Side-chain swaps in a minibinder for a Lactococcus IrrE-like protein

How do you hold on to a surface that mixes oily patches with polar and charged groups? That is the problem posed by this site on an IrrE N-terminal-like domain-containing protein from Lactococcus. Its strands display isoleucine, leucine, tyrosine and tryptophan alongside threonine and asparagine, with glutamate and lysine close by. A binder has to fit the nonpolar parts while compensating any polar group it takes out of water.

The target sequence: MKSVQEILQETGCTIIWNHSNAKGLYIKELNCIYLSLDYEELETKSFLYHECGHLLSEDTKAQLKSVELKQERKANDFMIGACIDEVAPDYEDCPYLLTACEIISRFNLPEKLFDDITVAIKNYLVKHNWVS

The starting binder, 88 residues long: MPFKDFSDEERRARLRRVAKEYLEGKYTDEQLEELLDVLMTPENKKITNRLVDEYTKQGYSADLLLGLIAKAFFVKMFRPKAVLRRGR

The predicted pose of the binder on its target:
Amino acid sequence: MKSVQEILQETGCTIIWNHSNAKGLYIKELNCIYLSLDYEELETKSFLYHECGHLLSEDTKAQLKSVELKQERKANDFMIGACIDEVAPDYEDCPYLLTACEIISRFNLPEKLFDDITVAIKNYLVKHNWVS
Amino acid sequence: MPFKDFSDEERRARLRRVAKEYLEGKYTDEQLEELLDVLMTPENKKITNRLVDEYTKQGYSADLLLGLIAKAFFVKMFRPKAVLRRGR
Repeated sequence: MKSVQEILQETGCTIIWNHSNAKGLYIKELNCIYLSLDYEELETKSFLYHECGHLLSEDTKAQLKSVELKQERKANDFMIGACIDEVAPDYEDCPYLLTACEIISRFNLPEKLFDDITVAIKNYLVKHNWVS
Repeated sequence: MPFKDFSDEERRARLRRVAKEYLEGKYTDEQLEELLDVLMTPENKKITNRLVDEYTKQGYSADLLLGLIAKAFFVKMFRPKAVLRRGR
């Protein structure tokens, strides 16, 4: 799986930083991802991963709410996978501690993603033969 | 008055003010004028107008959008290698 750094390098996407309560924003026309300086490190990584999800799908601003929701779901799916990939090596010797609650707590993710994260963790454990 | 309806003089002045604010003094006078020249091209005016219109409809301030646009162009023009190492 390509890392976020590899994705940014291959696409030429530029990260720009500023102080704002807006967490992150991908703007396709500028080939850039805006990130706020006002959040903790792992939270900021989750915002970057979410915006990278939009980057990979080349999302533009949707006029229809149904399209917007689909774009956001895909971006969240990418973010969840990237967050798990980020911390999973810490659990190689104790995979049973890699849980949705742990991921949500470390990245301060929305609780509504619990089921999606649980599925993604199970998929990760199977893929890497980390059966508990 | 919508930003898209500004005269060239008014447009350049607004972009200069916002770019100076968002770049936080980290530019030369030559770099700033070159940035403004690029932003004033017809292609970039069209892109900027569309983005400002779409995002202000969603509650983003016009100056925030213009600042982000100016900063994105500045980084691409002058500092591409430094972008990824922004700390908190």

Every structure and binding outcome here is a computer prediction, not a measurement. The binder meets the target mainly through its third and fourth helices, with a loop forming its C-terminal tail. Each mutant is made from, and compared with, the best design so far, called the template. At first, that is the starting binder.

1. How does R88H change affinity for the target? It probably leaves it unchanged, according to the prediction. R88, the last residue of the binder's tail, forms a salt bridge with target E40, whereas the shorter, mostly neutral histidine finds no lasting partner. A charge pair at the end of a chain may be worth little, since water competes for both charges and the tail must give up freedom to form it.

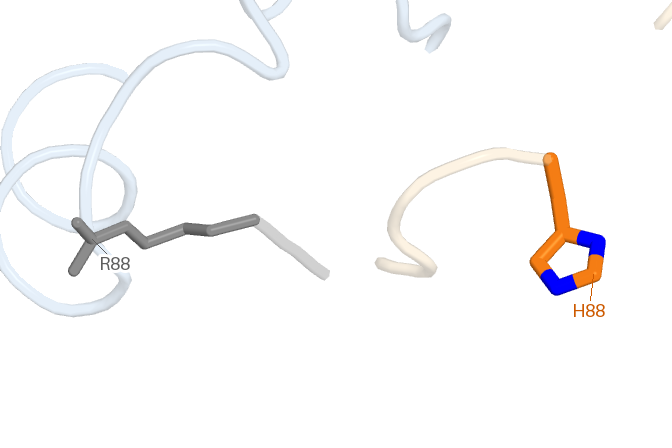
R88H, with the old binder laid onto the new pose, the old side chain in gray and the new in orange; target residues, blue in close-ups, are too distant to appear here. Throughout, dashed lines are the polar contacts of just the one model drawn; the discussion ignores those that don't recur across predictions.

2. Does E24D leave the mutant binding better or worse than the template? Neither, as predicted binding looks about equal. Binder E24 sits in a loop and only grazes target N18. Aspartate keeps the charge but is one carbon shorter, and it makes no settled contact. Elsewhere, binder L84 comes to rest against target L48, with no evident net benefit.

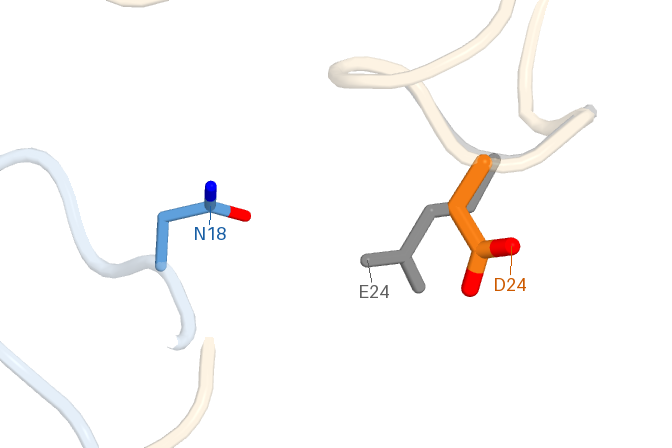
The binder's E24D swap, shown with target N18.

3. Is R86P good or bad for binding? Neither good nor bad, by the prediction. In the binder's tail, R86 lies against target W17. Proline keeps that contact and also meets target L37. This suggests that the tryptophan can be served by a small hydrocarbon ring about as well as by a long, charged side chain. The template stays the same.

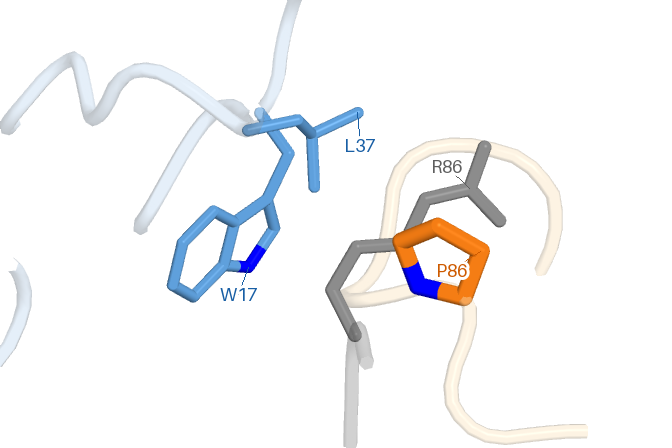
R86P in the binder's tail, with target W17 and L37.

4. Can A72L+V83I be regarded as beneficial for engaging the target? No, the pair is predicted to be inconsequential. On binder helix 4, A72 just brushes target I16, L30 and C32, while leucine presses against them and target T14. In the tail, V83 skims target T14, I15 and W17, and isoleucine keeps only the light touches on T14 and I15. Binder K76 also loses its hydrogen bond to the backbone of target L30, which may offset the fuller packing.

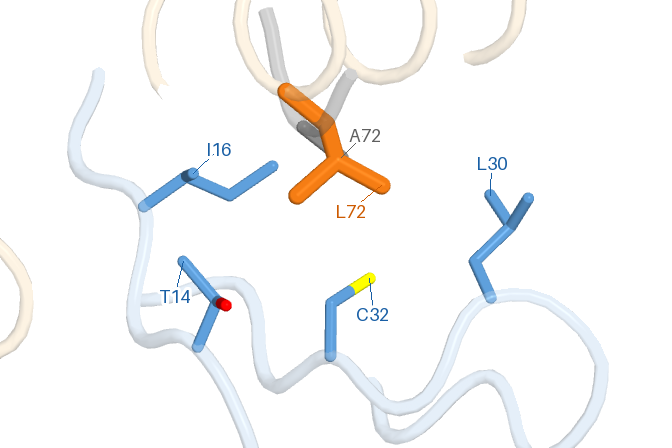
Binder swap A72L among target T14, I16, L30 and C32.

5. Is binding gained or reduced with E54M? Neither, as modelled binding is essentially unchanged. E54, on binder helix 3, is only just within reach of target K61, and methionine lies properly against it. Lysine has a hydrocarbon stem that suits a nonpolar neighbor, but the swap also removes a charge opposite to the lysine's, so the trade may be an even one.

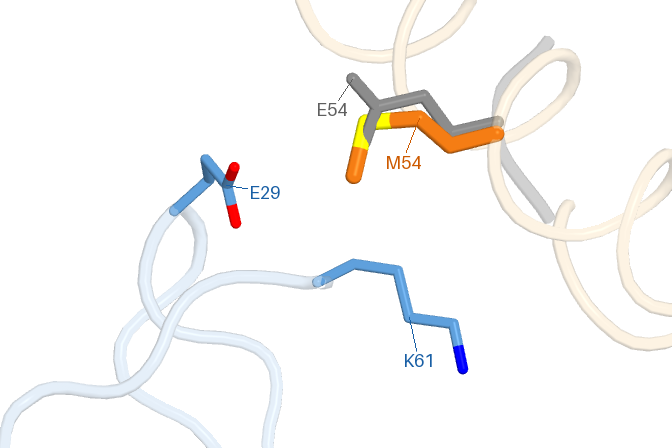
E54M on binder helix 3, with target E29 and K61.

6. Would Q58M strengthen the binder's grip? No, predicted binding stays roughly where it is. One turn further along helix 3, binder Q58 both leans on target K61 and hydrogen-bonds to it. Methionine preserves the packing and gives up the bond. That bond seems to contribute little, perhaps because water satisfies the lysine just as well.

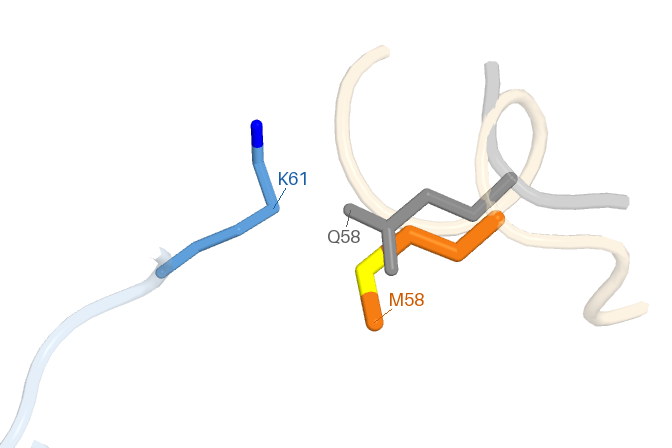
The binder's Q58M swap beside target K61.

7. How does Q58Y change affinity? The expected affinity is about the same. Tyrosine also rests against target K61, and it replaces the glutamine's hydrogen bond with one to the backbone of target A62. With an amide, a thioether and an aromatic ring all faring alike, binder position 58 looks tolerant, at least of side chains that reach the lysine. The starting binder is still the template.

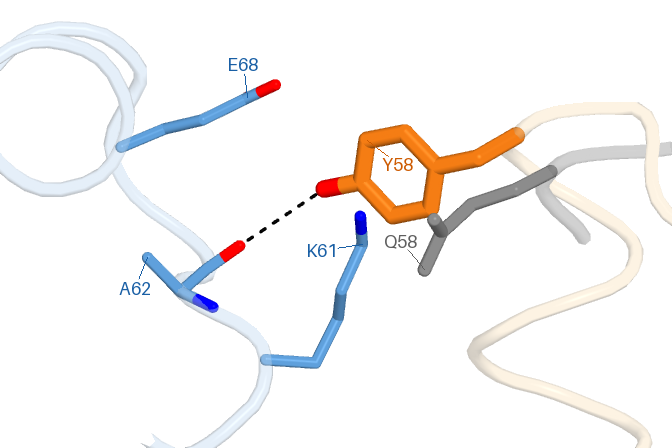
Binder swap Q58Y, with target K61, A62 and E68.

8. Does Y60W+F73L leave the mutant holding the target more tightly or more loosely than the template does? Neither, as the two are computed to be about level. In a binder loop, Y60 has only glancing contact with target A22 and L25, and the larger tryptophan settles onto both. On helix 4, however, F73 lies against target L30, and leucine fails to maintain that contact. A gain and a loss could be cancelling, or neither swap may matter much.

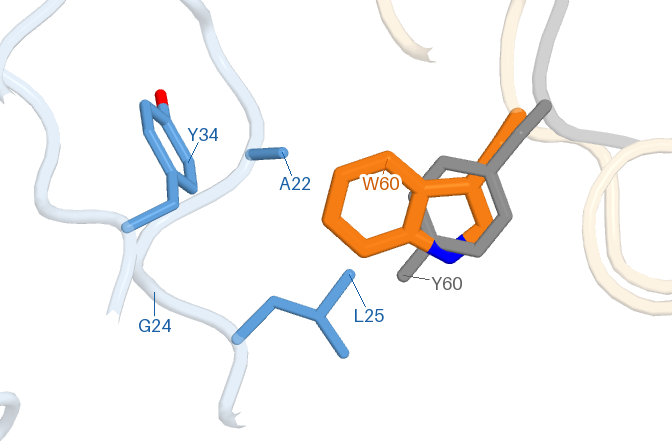
The binder's Y60W swap, with target A22, G24, L25 and Y34.

9. Is Y22H+I69F good or bad for binding? Bad, the prediction says. In the template, Y22 on binder helix 1 rests against target N18, and I69 on helix 4 lightly touches target L30. The mutant cannot be placed reliably on the target, so there are no new contacts to interpret. Phenylalanine may be too bulky at position 69, or histidine may be a poor substitute for the tyrosine, but the blame cannot be assigned to either. Both swaps are dropped.

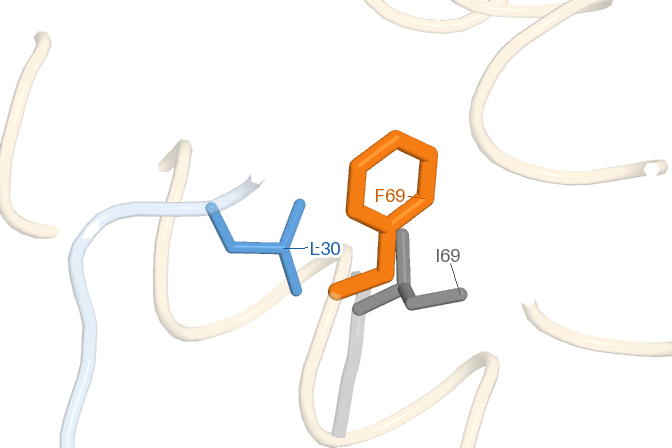
I69F on binder helix 4, with target L30.

10. Can L68F+K71M be counted as beneficial? Yes, it is predicted to improve binding. Both positions are on binder helix 4. L68 contacts target Y34, and phenylalanine spans both Y34 and target L25. K71 hydrogen-bonds to the backbone of target W17, whereas methionine lies against target I16 and N18. Binder A72 also closes in on target L30. A broad ring and a flexible, uncharged chain plausibly cover these largely nonpolar strands better, although their separate contributions are unknown. This mutant becomes the template.

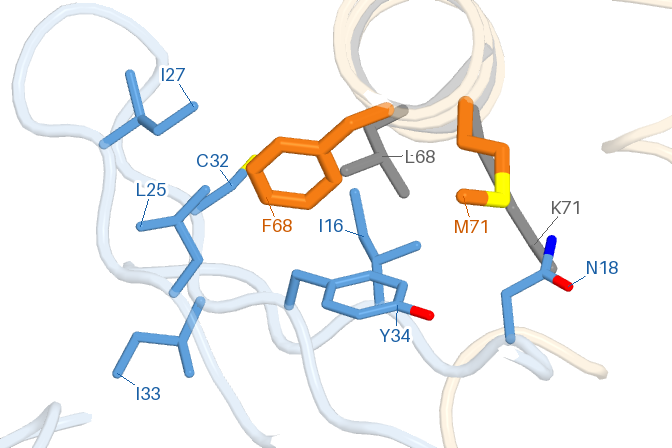
Binder swaps L68F+K71M, with target residues including I16, N18, L25 and Y34.

11. Is binding gained or reduced with R85E? Gained, in the prediction. R85 in the binder's tail grazes target W17 and L37, and glutamate merely grazes W17, so the side chain's own contacts do not explain the result. Nearby, though, binder V83 gains a backbone-to-backbone hydrogen bond with target W17. Reversing the charge may let the tail lie more comfortably along that strand. R85E joins L68F+K71M in the template.

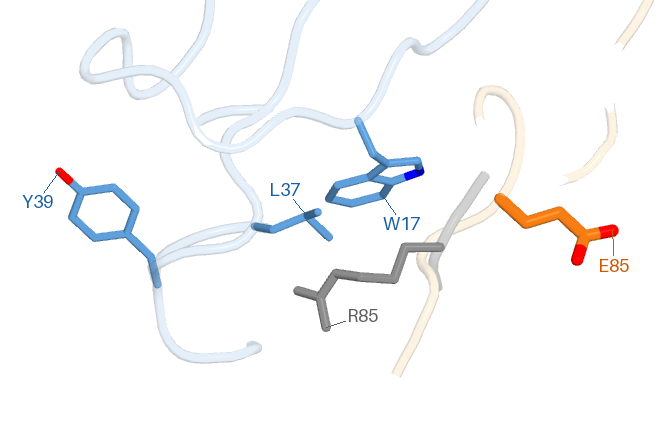
R85E in the binder's tail, with target W17, L37 and Y39.

12. Would M71W+K76Y strengthen the grip? No, it is predicted to weaken it greatly. On the template's helix 4, M71 fits against target I16, N18 and Y34, while K76 hydrogen-bonds to the backbone of target L30. No trustworthy bound arrangement emerges for the mutant. Rigid tryptophan may not fit where methionine can bend, and tyrosine may fail to replace the lysine's bond. Either or both could be responsible, and neither swap is kept.

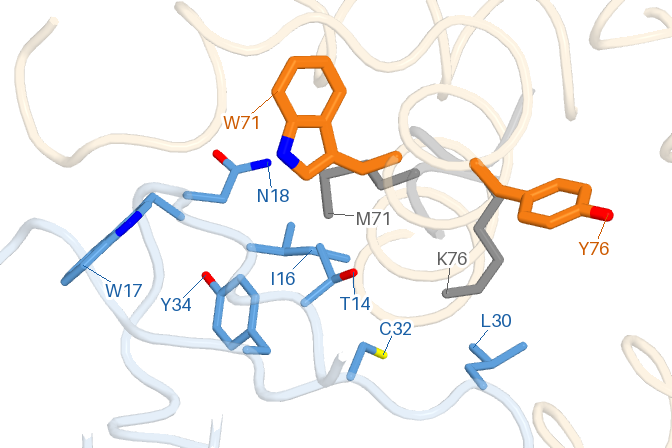
Binder swaps M71W+K76Y, with target residues including I16, N18, L30 and Y34.

13. How does A72G change affinity? It probably raises it, by the computed comparison. A72 on binder helix 4 sits against target L30, while glycine only skims target I16, C32 and Y34. Around it, binder F73 gains contact with target L30 as binder L51 loses it, and binder E54 meets target K61. Removing the methyl group may let the helices settle differently, enough to outweigh glycine's usual cost to a helix. Smaller is not simply better, though, since leucine is tolerated here in mutant 4, among different neighbors. A72G is carried forward.

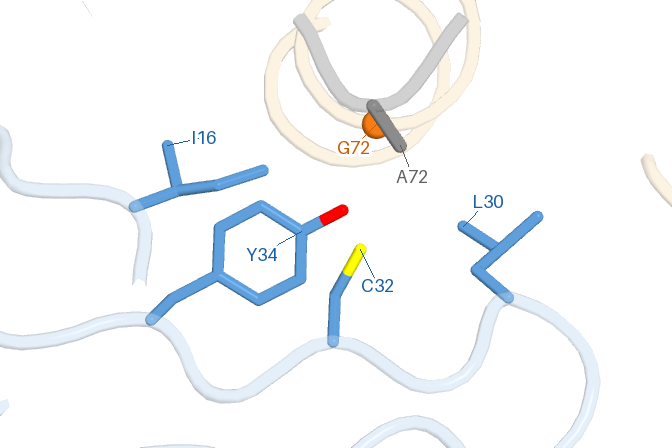
A72G on binder helix 4, with target I16, L30, C32 and Y34.

14. Does R50H+R88Y bind better or worse than the template? Neither, as predicted binding is about equal. R50 on binder helix 3 lies along target E29 and forms a salt bridge with it, while histidine hardly reaches it. Binder R88 has no stable partner in this template, and tyrosine only brushes target Q5 and L48. Meanwhile, binder L51 regains target L30, and binder E54 no longer sits close to the like charge of target E29. Those shifts might compensate for the lost salt bridge. The template is retained.

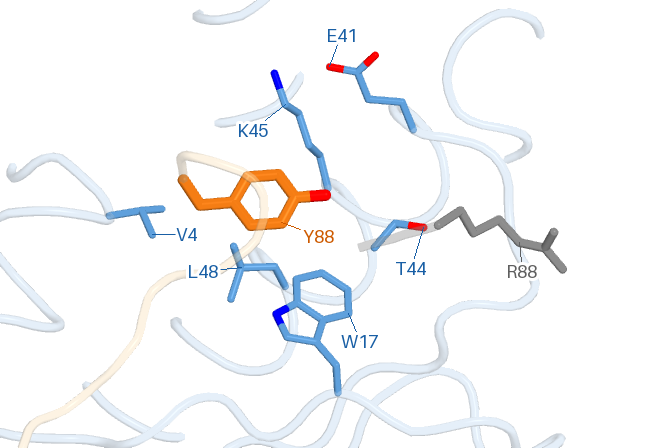
R88Y, with the old binder laid onto the new pose, shown with target V4, W17, E41, T44, K45 and L48.

15. Is F68W good or bad for binding? It is predicted to be bad. On binder helix 4, F68 nestles among target N18, A22, L25 and Y34, and its backbone hydrogen-bonds to Y34. Tryptophan keeps most of this but exchanges the packing against N18 for a hydrogen bond. Binder Y22 gains contact with target N18, and binder L51 loses contact with target E29. The larger ring may nudge the binder out of its best fit, at a cost the new bond does not repay. Phenylalanine stays.

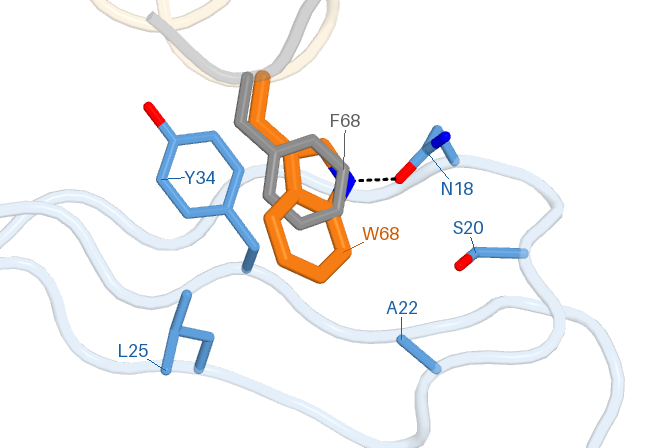
The binder's F68W swap, with target N18, S20, A22, L25 and Y34.

16. Can V83L be regarded as beneficial? No, it makes little difference to modelled binding. V83 in the binder's tail now rests against target I16, whereas leucine is held by a backbone-to-backbone hydrogen bond with target W17. Binder E24 gains packing and a hydrogen bond at target H19, the bond going to its backbone, and binder F68 trades target N18 for S20. These look like alternative arrangements of similar worth, and the swap is not kept.

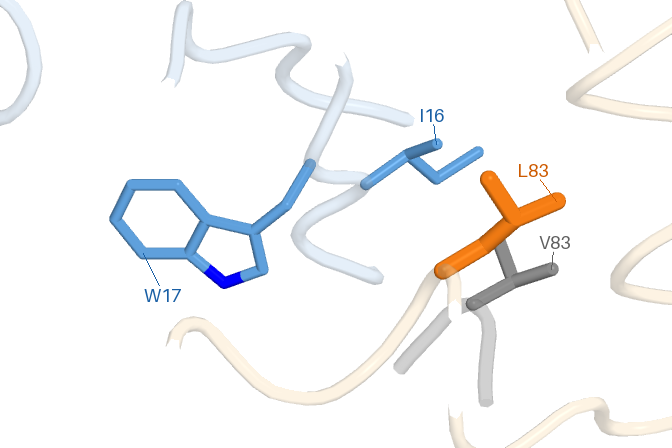
V83L in the binder's tail, with target I16 and W17.

The best design overall is mutant 13, which carries L68F+K71M+A72G+R85E. Its predicted binding is far better than that of the starting binder, and its interface is modelled with confidence.

Its sequence: MPFKDFSDEERRARLRRVAKEYLEGKYTDEQLEELLDVLMTPENKKITNRLVDEYTKQGYSADLLLGFIAMGFFVKMFRPKAVLERGR

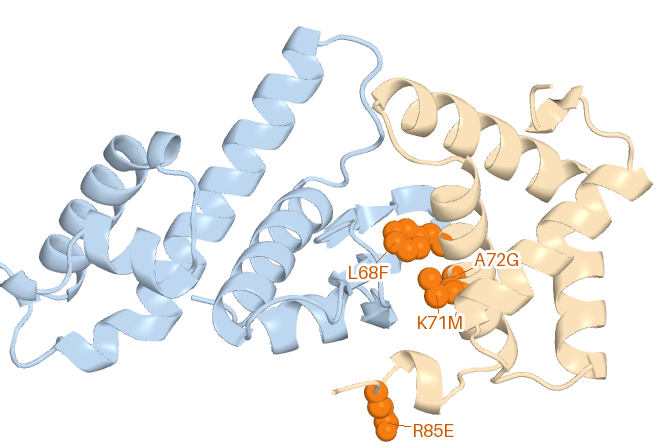
The whole final complex, with the target in pale blue, the binder in pale orange and the side chains that differ from the start as orange spheres.

So what does this target want? The predictions favor a closely fitted, nonpolar face on binder helix 4. Phenylalanine at 68 covers target N18, A22, L25 and Y34, and flexible methionine at 71 covers target I16, N18 and Y34, with the evidence supporting the two as a pair. Alongside them, glycine is preferred to alanine at 72. Binder I69, F73 and K76 gather around target L30, and binder V75 meets target I16.

Helix 3 supplies further packing, with binder L51 against target I27 and E29, and binder Y55 against target L25 and K61. In the tail, the predictions favor glutamate over arginine at 85, between binder V83 and R86, which contact target I16 and W17 respectively. Binder positions 24, 54, 58, 83, 86 and 88 accept the alternatives tried, so an individual hydrogen bond or salt bridge there is a poor guide to predicted affinity.

The main thing to avoid appears to be excess aromatic bulk on helix 4. Tryptophan at 68 lowers predicted binding on its own, and the pairs Y22H+I69F and especially M71W+K76Y are also disfavored, although no single swap within them can be blamed.